Student: The target is a DUF6894 family protein from unclassified Sphingomonas.

Target sequence: MSRYFFHLHESGSVTLDEEGSELADLAQVRHFGLKGARGLMAAQVCEGHLYLDGKIQVVDAGGAEVMSLRFAEAVAISPPTA

Starting binder: SLDIDRTADEIAEIMGKTGNLLLMIPTKKAIRQIYDAGIRSKDDIAKLFTKVFEEKGIDLKKNVFPDISDEEAEEKKSQIFEVVLKAILAQ

Predicted complex (target, then binder):
């Protein structure tokens, strides 16, 4: 178990995760981060828009970036039929 | 001792939004601020919890409970504040 901090980056704005979360390994970290990004995007879609220009920056307790999860990578987008 | 992660997980279950980072960040911040402020009443928990969410641009009814009645949303919010209160008083 280690503590990881999930900082939200949106178009020149950063929301800091000050408390972090205790997670067992990087697979759990990735799962948690992807769910977090998808939850944010779902809320955007409910308001009629979707902004893919953002990411979740994951930092460990020592301040090192261990993962970067772009919103565009959190979902598969099927193009419309022509 | 205060178990923020477990307390926040219980709250996420009430919200029906387990693993949602947009909600987990302000939830944990609110729990920490309430604990650090020495708050021990449900009314004051409600005020500070709501304030922390509003600072992140999140309305508990509109953004967390959009698909249920206002009465049901108030009931869910009451459950959330009770979870925080129990966690604080268990110290």
């Amino acid at each position: 178990m280690s503590r990881y901090f999930f900082h939200l980056h949106e178009s020149g704005s950063v929301t800091l995760d000050e408390e972090g979360s205790e997670l067992a390994d990087l697979a759990q970290v990735r799962h948690f981060g992807l769910k977090g990004a998808r939850g944010l995007m779902a809320a955007q879609v409910c308001e009629g828009h979707l902004y893919l220009d953002g990411k979740i920056q994951v930092v460990d307790a020592g301040g090192a970036e261990v993962m970067s999860l772009r919103f565009a990578e959190a979902v598969a987008i099927s193009p419309p039929t022509a | 001792s205060l178990d923020i992660d477990r307390t926040a997980d219980e709250i996420a279950e009430i919200m029906g939004k387990t693993g949602n980072l947009l909600l987990m960040i302000p939830t944990k911040k609110a729990i920490r601020q309430i604990y650090d402020a020495g708050i021990r009443s449900k009314d004051d928990i409600a005020k500070l919890f709501t304030k922390v969410f509003e600072e992140k641009g999140i309305d508990l009814k509109k953004n967390v409970f959009p698909d249920i009645s206002d009465e049901e949303a108030e009931e869910k919010k009451s459950q959330i504040f009770e979870v925080v209160l129990k966690a604080i008083l268990a110290q």

Tutor: Every structure and binding effect we discuss comes from prediction rather than measurement.

Student: What does p.Asp5Glu + p.Leu21Tyr do to the binder?

Tutor: The predicted effect is strongly negative. Originally, binder Asp5 forms a salt bridge with target Arg3, while binder Leu21 rests against target Phe6, Gly36 and Ile56. The mutant has no reliable placement. Both replacements are larger and may fit poorly, but either could be responsible.

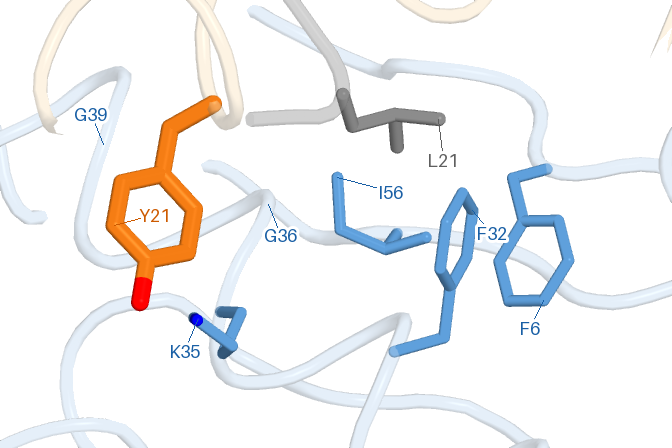
Mutation p.Leu21Tyr is overlaid on the earlier pose, with the old side chain gray, the new one orange, and target residues including Phe6, Gly36 and Ile56 blue. Here and below, any dashes link polar atoms that lie close in one sampled model; the text counts only contacts that most of the models share.

Student: What about p.Gly19Ser, in a loop?

Tutor: Predicted binding is essentially unchanged, so the start remains the running best. Binder Gly19 only grazes target Phe32, Lys35 and Gly36, whereas serine settles against Lys35. Salt bridges also appear elsewhere, yet the added contacts bring no clear benefit.

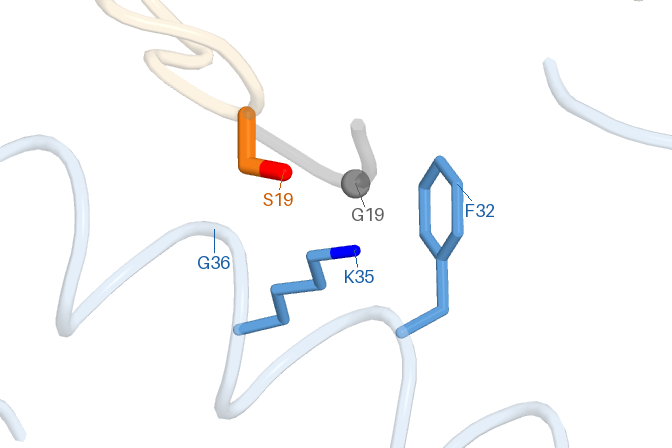
Mutation p.Gly19Ser is shown with target Phe32, Lys35 and Gly36.

Student: And p.Met24Tyr + p.Lys29Arg, in helix 2?

Tutor: This design is predicted to bind more tightly and becomes the running best. Binder Lys29 hardly reaches target Glu18 and Glu19, but arginine forms salt bridges with both, plausibly through its longer reach and broader charged group. Binder Lys28 also gains a bridge to target Asp17. Neither residue at binder position 24 makes a consistent contact, though this comparison cannot divide the credit.

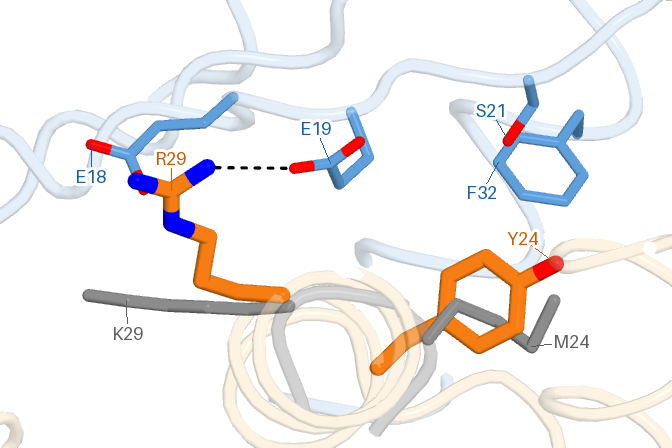
Mutations p.Met24Tyr + p.Lys29Arg appear with target Glu18, Glu19, Ser21 and Phe32.

Student: From there, how does p.Thr18Gly + p.Tyr24Lys fare?

Tutor: It is predicted to bind far more weakly. Neither binder residue touches the target consistently in the running best, so contacts do not explain why the mutant lacks a dependable pose.

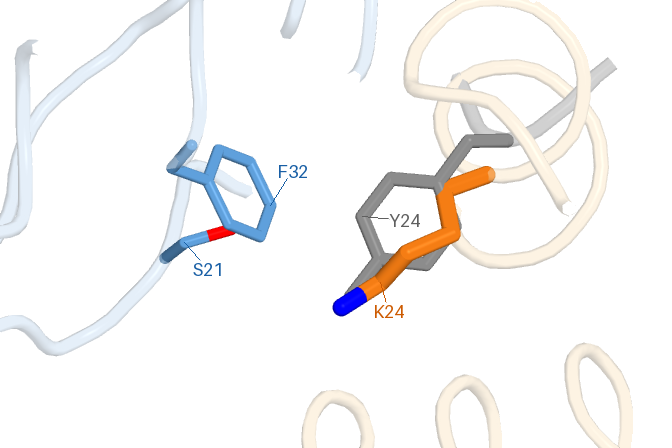
Mutation p.Tyr24Lys is drawn beside target Ser21 and Phe32.

Student: What happens with p.Gly19Leu + p.Ile25Asn?

Tutor: The predicted effect is sharply negative. Binder Gly19 lies close to the target helix around Gly36, and binder Ile25 leans on target Thr15 and Asp17. After mutation, the placement is uncertain. Leucine might crowd the loop, or asparagine might sacrifice nonpolar packing.

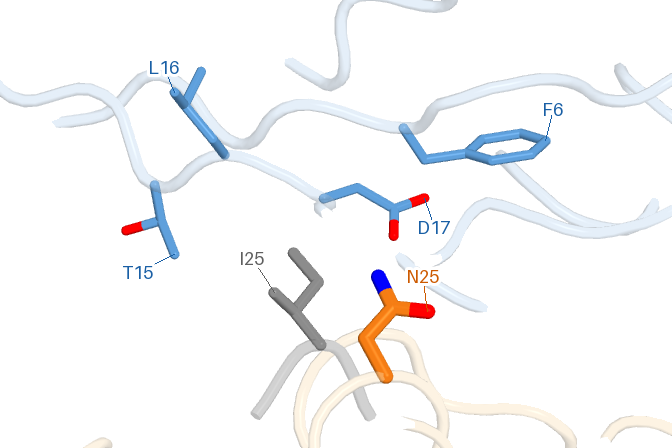
Mutation p.Ile25Asn is shown with target Phe6, Thr15, Leu16 and Asp17.

Student: What does p.Arg29Lys do?

Tutor: Much weaker binding is predicted. Binder Arg29 pairs with target Glu18 and Glu19; with lysine restored, no convincing pose emerges. This isolates arginine's importance when binder Tyr24 is present, and suggests that positive charge alone is insufficient.

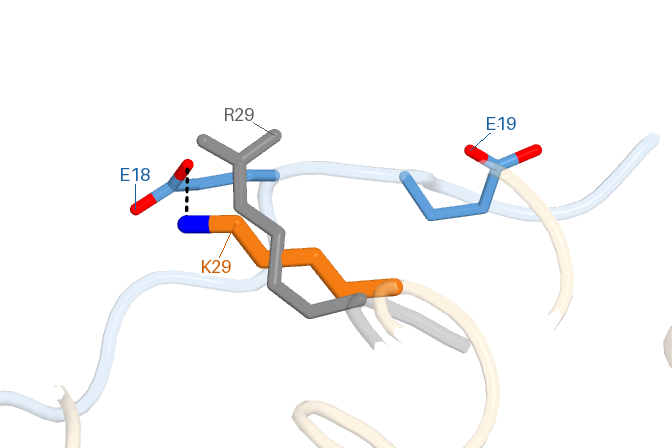
Mutation p.Arg29Lys appears beside target Glu18 and Glu19.

Student: How about p.Asp5Ile, in helix 1?

Tutor: It has a large negative predicted effect. Binder Asp5 pairs with target Arg3 and hydrogen-bonds to the backbone of target Glu22. An isoleucine side chain can do neither, which may be why the complex becomes uncertain.

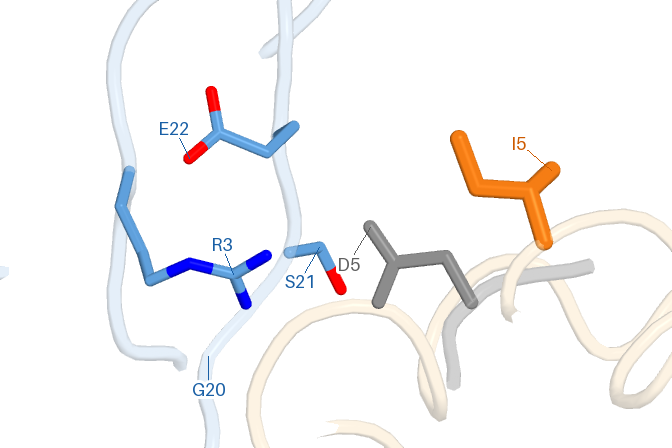
Mutation p.Asp5Ile is overlaid on the earlier pose near target Arg3, Ser21 and Glu22.

Student: And p.Leu21Val?

Tutor: This design is predicted to bind much more weakly. Binder Leu21 reaches target Phe6, Gly36 and Ile56, while the valine version cannot be placed reliably. Valine is also hydrophobic, but it is shorter and branches nearer the backbone, so shape probably matters.

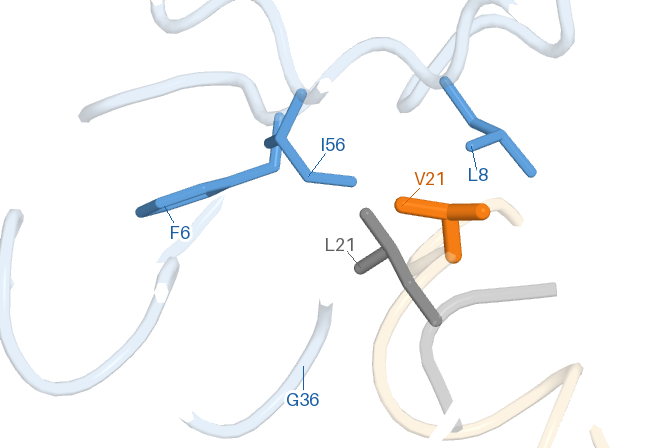
Mutation p.Leu21Val is drawn with target Phe6, Leu8, Gly36 and Ile56.

Student: What comes of p.Leu22Met + p.Arg29Gln?

Tutor: The predicted effect is strongly negative. Methionine preserves binder Leu22's contacts with target Leu8 and Leu40. Neutral glutamine, however, loses binder Arg29's salt bridges and merely brushes target Glu19. That loss is the likelier cause, although the mutations are not separated.

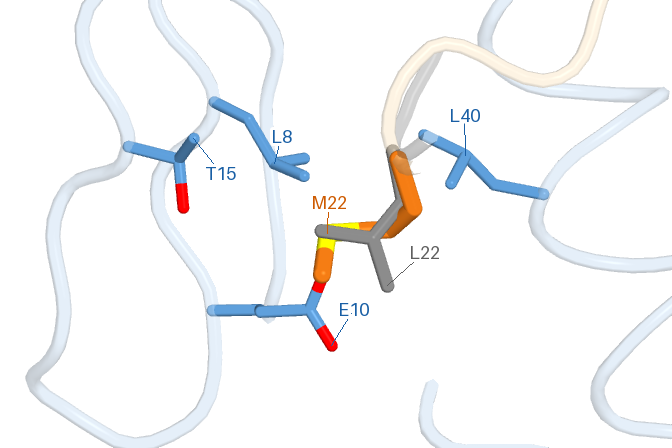
Mutation p.Leu22Met is shown with target Leu8, Glu10, Thr15 and Leu40.

Student: What about p.Leu21Trp + p.Arg29Thr?

Tutor: Binding is expected to be far weaker, and no trustworthy pose results. Tryptophan may be too bulky for binder Leu21's place against target Phe6 and Gly36. Threonine, short and uncharged, cannot reproduce arginine's bridges to the target glutamates.

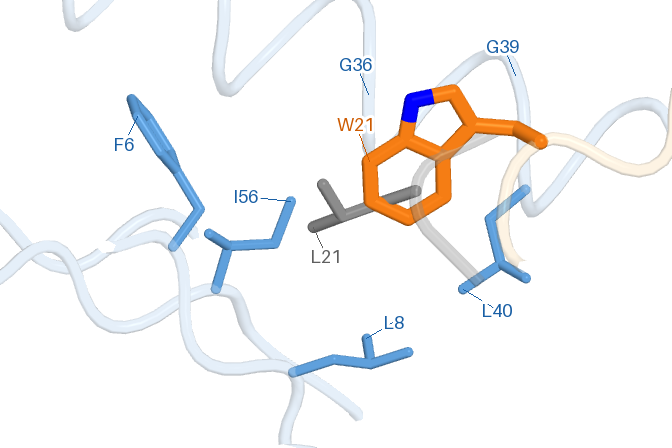
Mutation p.Leu21Trp is overlaid on the earlier pose near target Phe6, Gly36 and Ile56.

Student: And p.Gln79Lys, in helix 5?

Tutor: The predicted effect is roughly neutral, and the mutation is not carried forward. Neither side chain holds a contact with the target, so the added charge has no evident partner there.

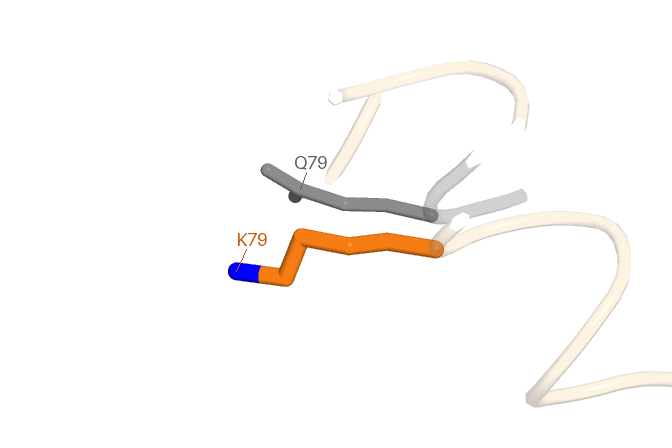
Mutation p.Gln79Lys is shown with no target residue near enough to draw.

Student: How does p.Ile25Leu + p.Arg32Lys turn out?

Tutor: It is predicted to bind far more weakly. Binder Ile25 sits against target Thr15 and Asp17, and binder Arg32 forms a salt bridge with target Glu19. The mutations preserve hydrophobicity and charge, yet the pose becomes unreliable, suggesting that geometry matters at one or both positions.

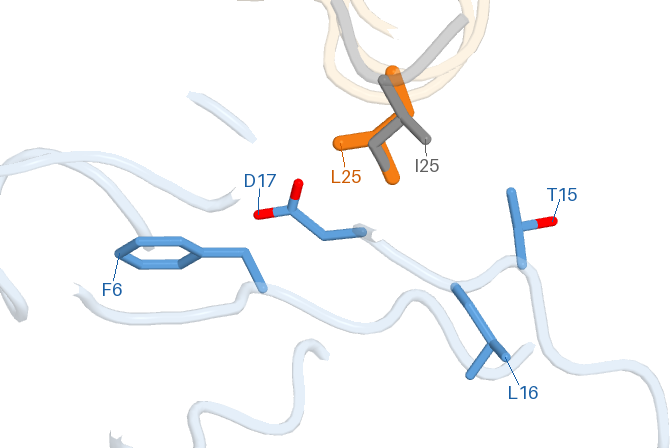
Mutation p.Ile25Leu appears with target Phe6, Thr15, Leu16 and Asp17.

Student: What is the effect of p.Tyr24Phe + p.Lys28Asp?

Tutor: The predicted effect is heavily negative, with no well-defined complex. Binder Lys28 pairs with target Asp17 and hydrogen-bonds to target Ser21 and the Gly20 backbone. Aspartate would put a negative charge beside this acidic loop, so repulsion is plausible. Binder Tyr24 has no consistent contact here, but losing its hydroxyl could also contribute.

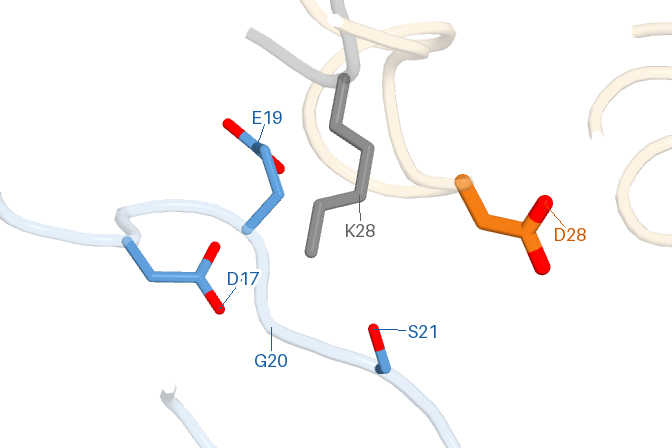
Mutation p.Lys28Asp is overlaid on the earlier pose near target Asp17, Glu19, Gly20 and Ser21.

Student: What about p.Leu22Lys?

Tutor: The predicted effect is positive, making this the running best. Binder Leu22 touches target Leu8 and Leu40; lysine keeps both contacts and adds a salt bridge to target Glu10. Its hydrocarbon stem apparently stands in for leucine while its charged tip reaches a new partner.

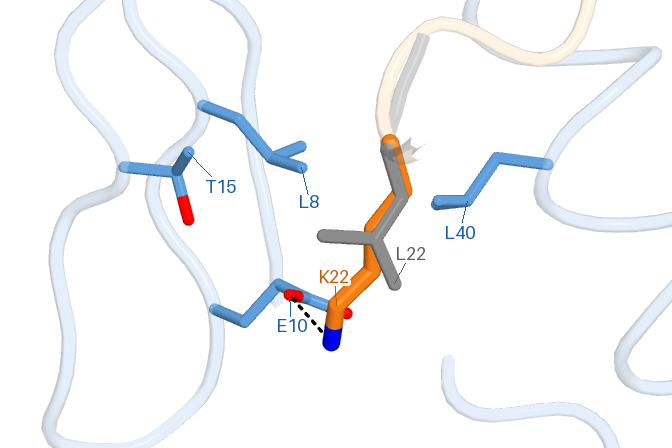
Mutation p.Leu22Lys is drawn with target Leu8, Glu10, Thr15 and Leu40.

Student: And p.Leu21Ile + p.Ile25Val?

Tutor: Much weaker binding is predicted. Binder Leu21 and Ile25 cover target Phe6, Gly36, Ile56, Thr15 and Asp17 between them, and the mutant finds no dependable placement. Moving one branch and trimming another side chain may spoil a close fit.

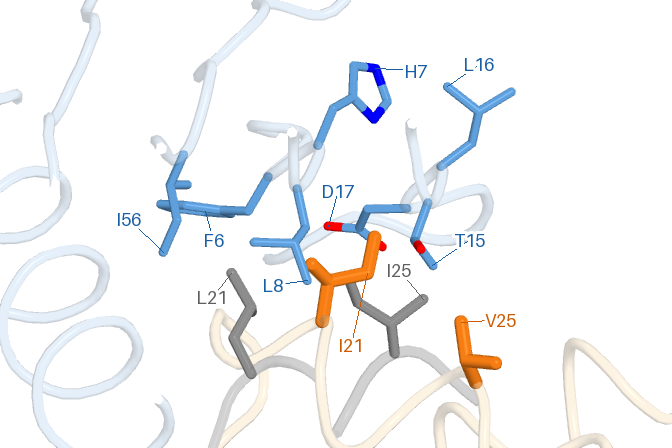
Mutations p.Leu21Ile + p.Ile25Val appear with target Phe6, Thr15, Asp17 and Ile56.

Student: What happens with p.Pro26Val + p.Glu71Lys?

Tutor: This design is predicted to bind far more tightly and becomes the running best. Neither position contacts the target consistently, before or after. Elsewhere, binder Ile4 gains contact with target Glu19, binder Lys22 leaves target Leu40, and binder Arg29 trades its bridge to target Glu19 for a hydrogen bond to the target Leu16 backbone. These shifts do not clearly explain the gain. Removing proline might steady helix 2, but the charge reversal in helix 5 could also matter.

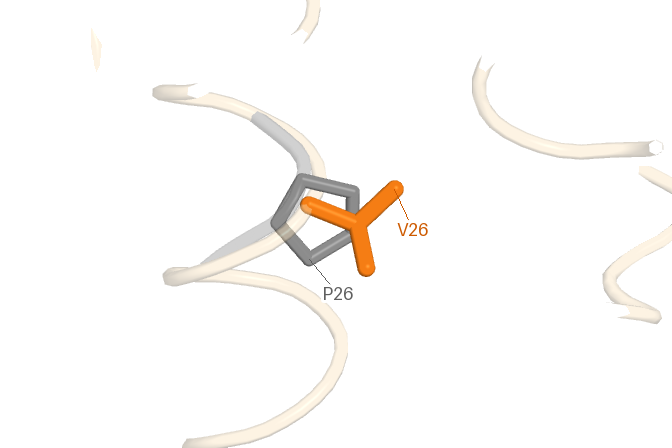
Mutation p.Pro26Val is shown with no target residue within drawing range.

Student: How does p.Asp5His fare?

Tutor: The predicted effect is strongly negative. Histidine hydrogen-bonds to the target Gly20 backbone, but gives up binder Asp5's links to target Arg3 and Glu22. As with isoleucine, losing the short acidic side chain seems costly.

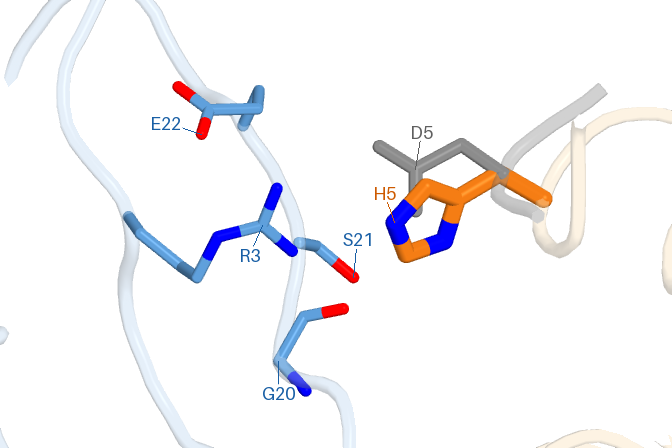
Mutation p.Asp5His is drawn with target Arg3, Gly20, Ser21 and Glu22.

Student: And p.Leu21Asn?

Tutor: It is predicted to bind more weakly. Asparagine retains binder Leu21's contacts with target Gly36 and Ile56, including the backbone hydrogen bond to Gly36, but loses target Phe6. It branches like leucine, yet its polar amide probably suits that aromatic neighbor less well.

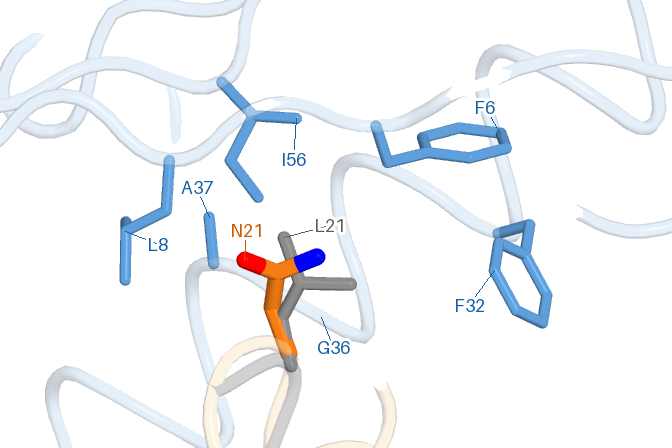
Mutation p.Leu21Asn appears with target Phe6, Gly36 and Ile56.

Student: What about p.Ile25Pro + p.Arg32Met?

Tutor: Predicted binding is far weaker, with no reliable pose. Binder Ile25 rests on target Asp17, and proline could disturb both that contact and the helix. Uncharged methionine cannot keep binder Arg32's salt bridge to target Glu19. Either change might account for the result.

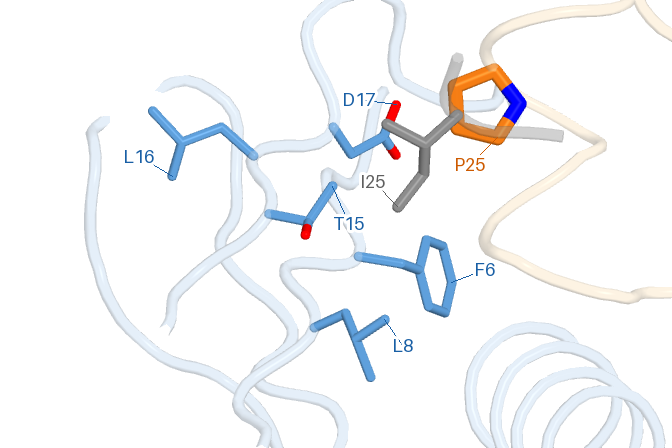
Mutation p.Ile25Pro is shown with target Phe6, Thr15 and Asp17.

Student: Which design is best overall?

Tutor: The one carrying p.Leu22Lys + p.Met24Tyr + p.Pro26Val + p.Lys29Arg + p.Glu71Lys. It is predicted to bind far more tightly than the start, with a confidently modelled interface.

Its sequence: SLDIDRTADEIAEIMGKTGNLKLYIVTKRAIRQIYDAGIRSKDDIAKLFTKVFEEKGIDLKKNVFPDISDKEAEEKKSQIFEVVLKAILAQ

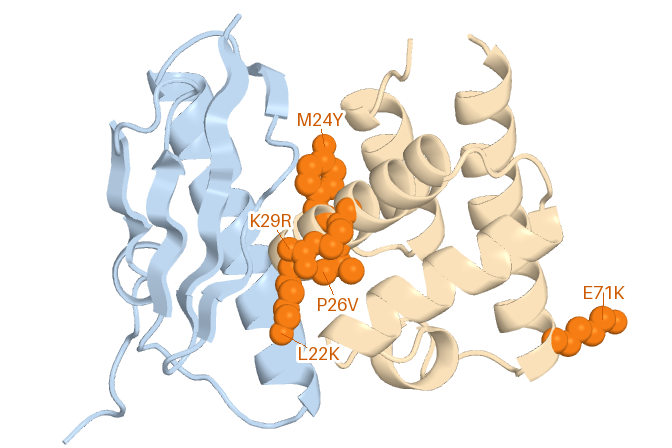
The final complex shows the target in pale blue and the binder in pale orange, with side chains that differ from the start as orange spheres.

Student: So what does this target want from a binder?

Tutor: The predictions favor a helix with a closely fitted nonpolar center: binder Leu21 against target Phe6, Gly36 and Ile56, and binder Ile25 against target Asp17. Binder Tyr24 ends up touching target Phe32, though its own benefit is unproven.

Around that center, they favor long, positive side chains. Binder Lys22, Arg29 and Arg32 pair with target Glu10, Glu18 and Glu19, respectively, while binder Lys28 hydrogen-bonds to target Gly20 and Ser21. On helix 1, binder Asp5 supplies the opposite charge for target Arg3. Binder Val26 and Lys71 are favored as a pair, despite lacking consistent contacts.

The predictions argue against replacing binder Asp5, Leu21 or Arg29; even similar residues fare poorly at the latter two. They also caution against altering binder Ile25, Lys28 or Arg32, although that evidence comes only from paired mutations.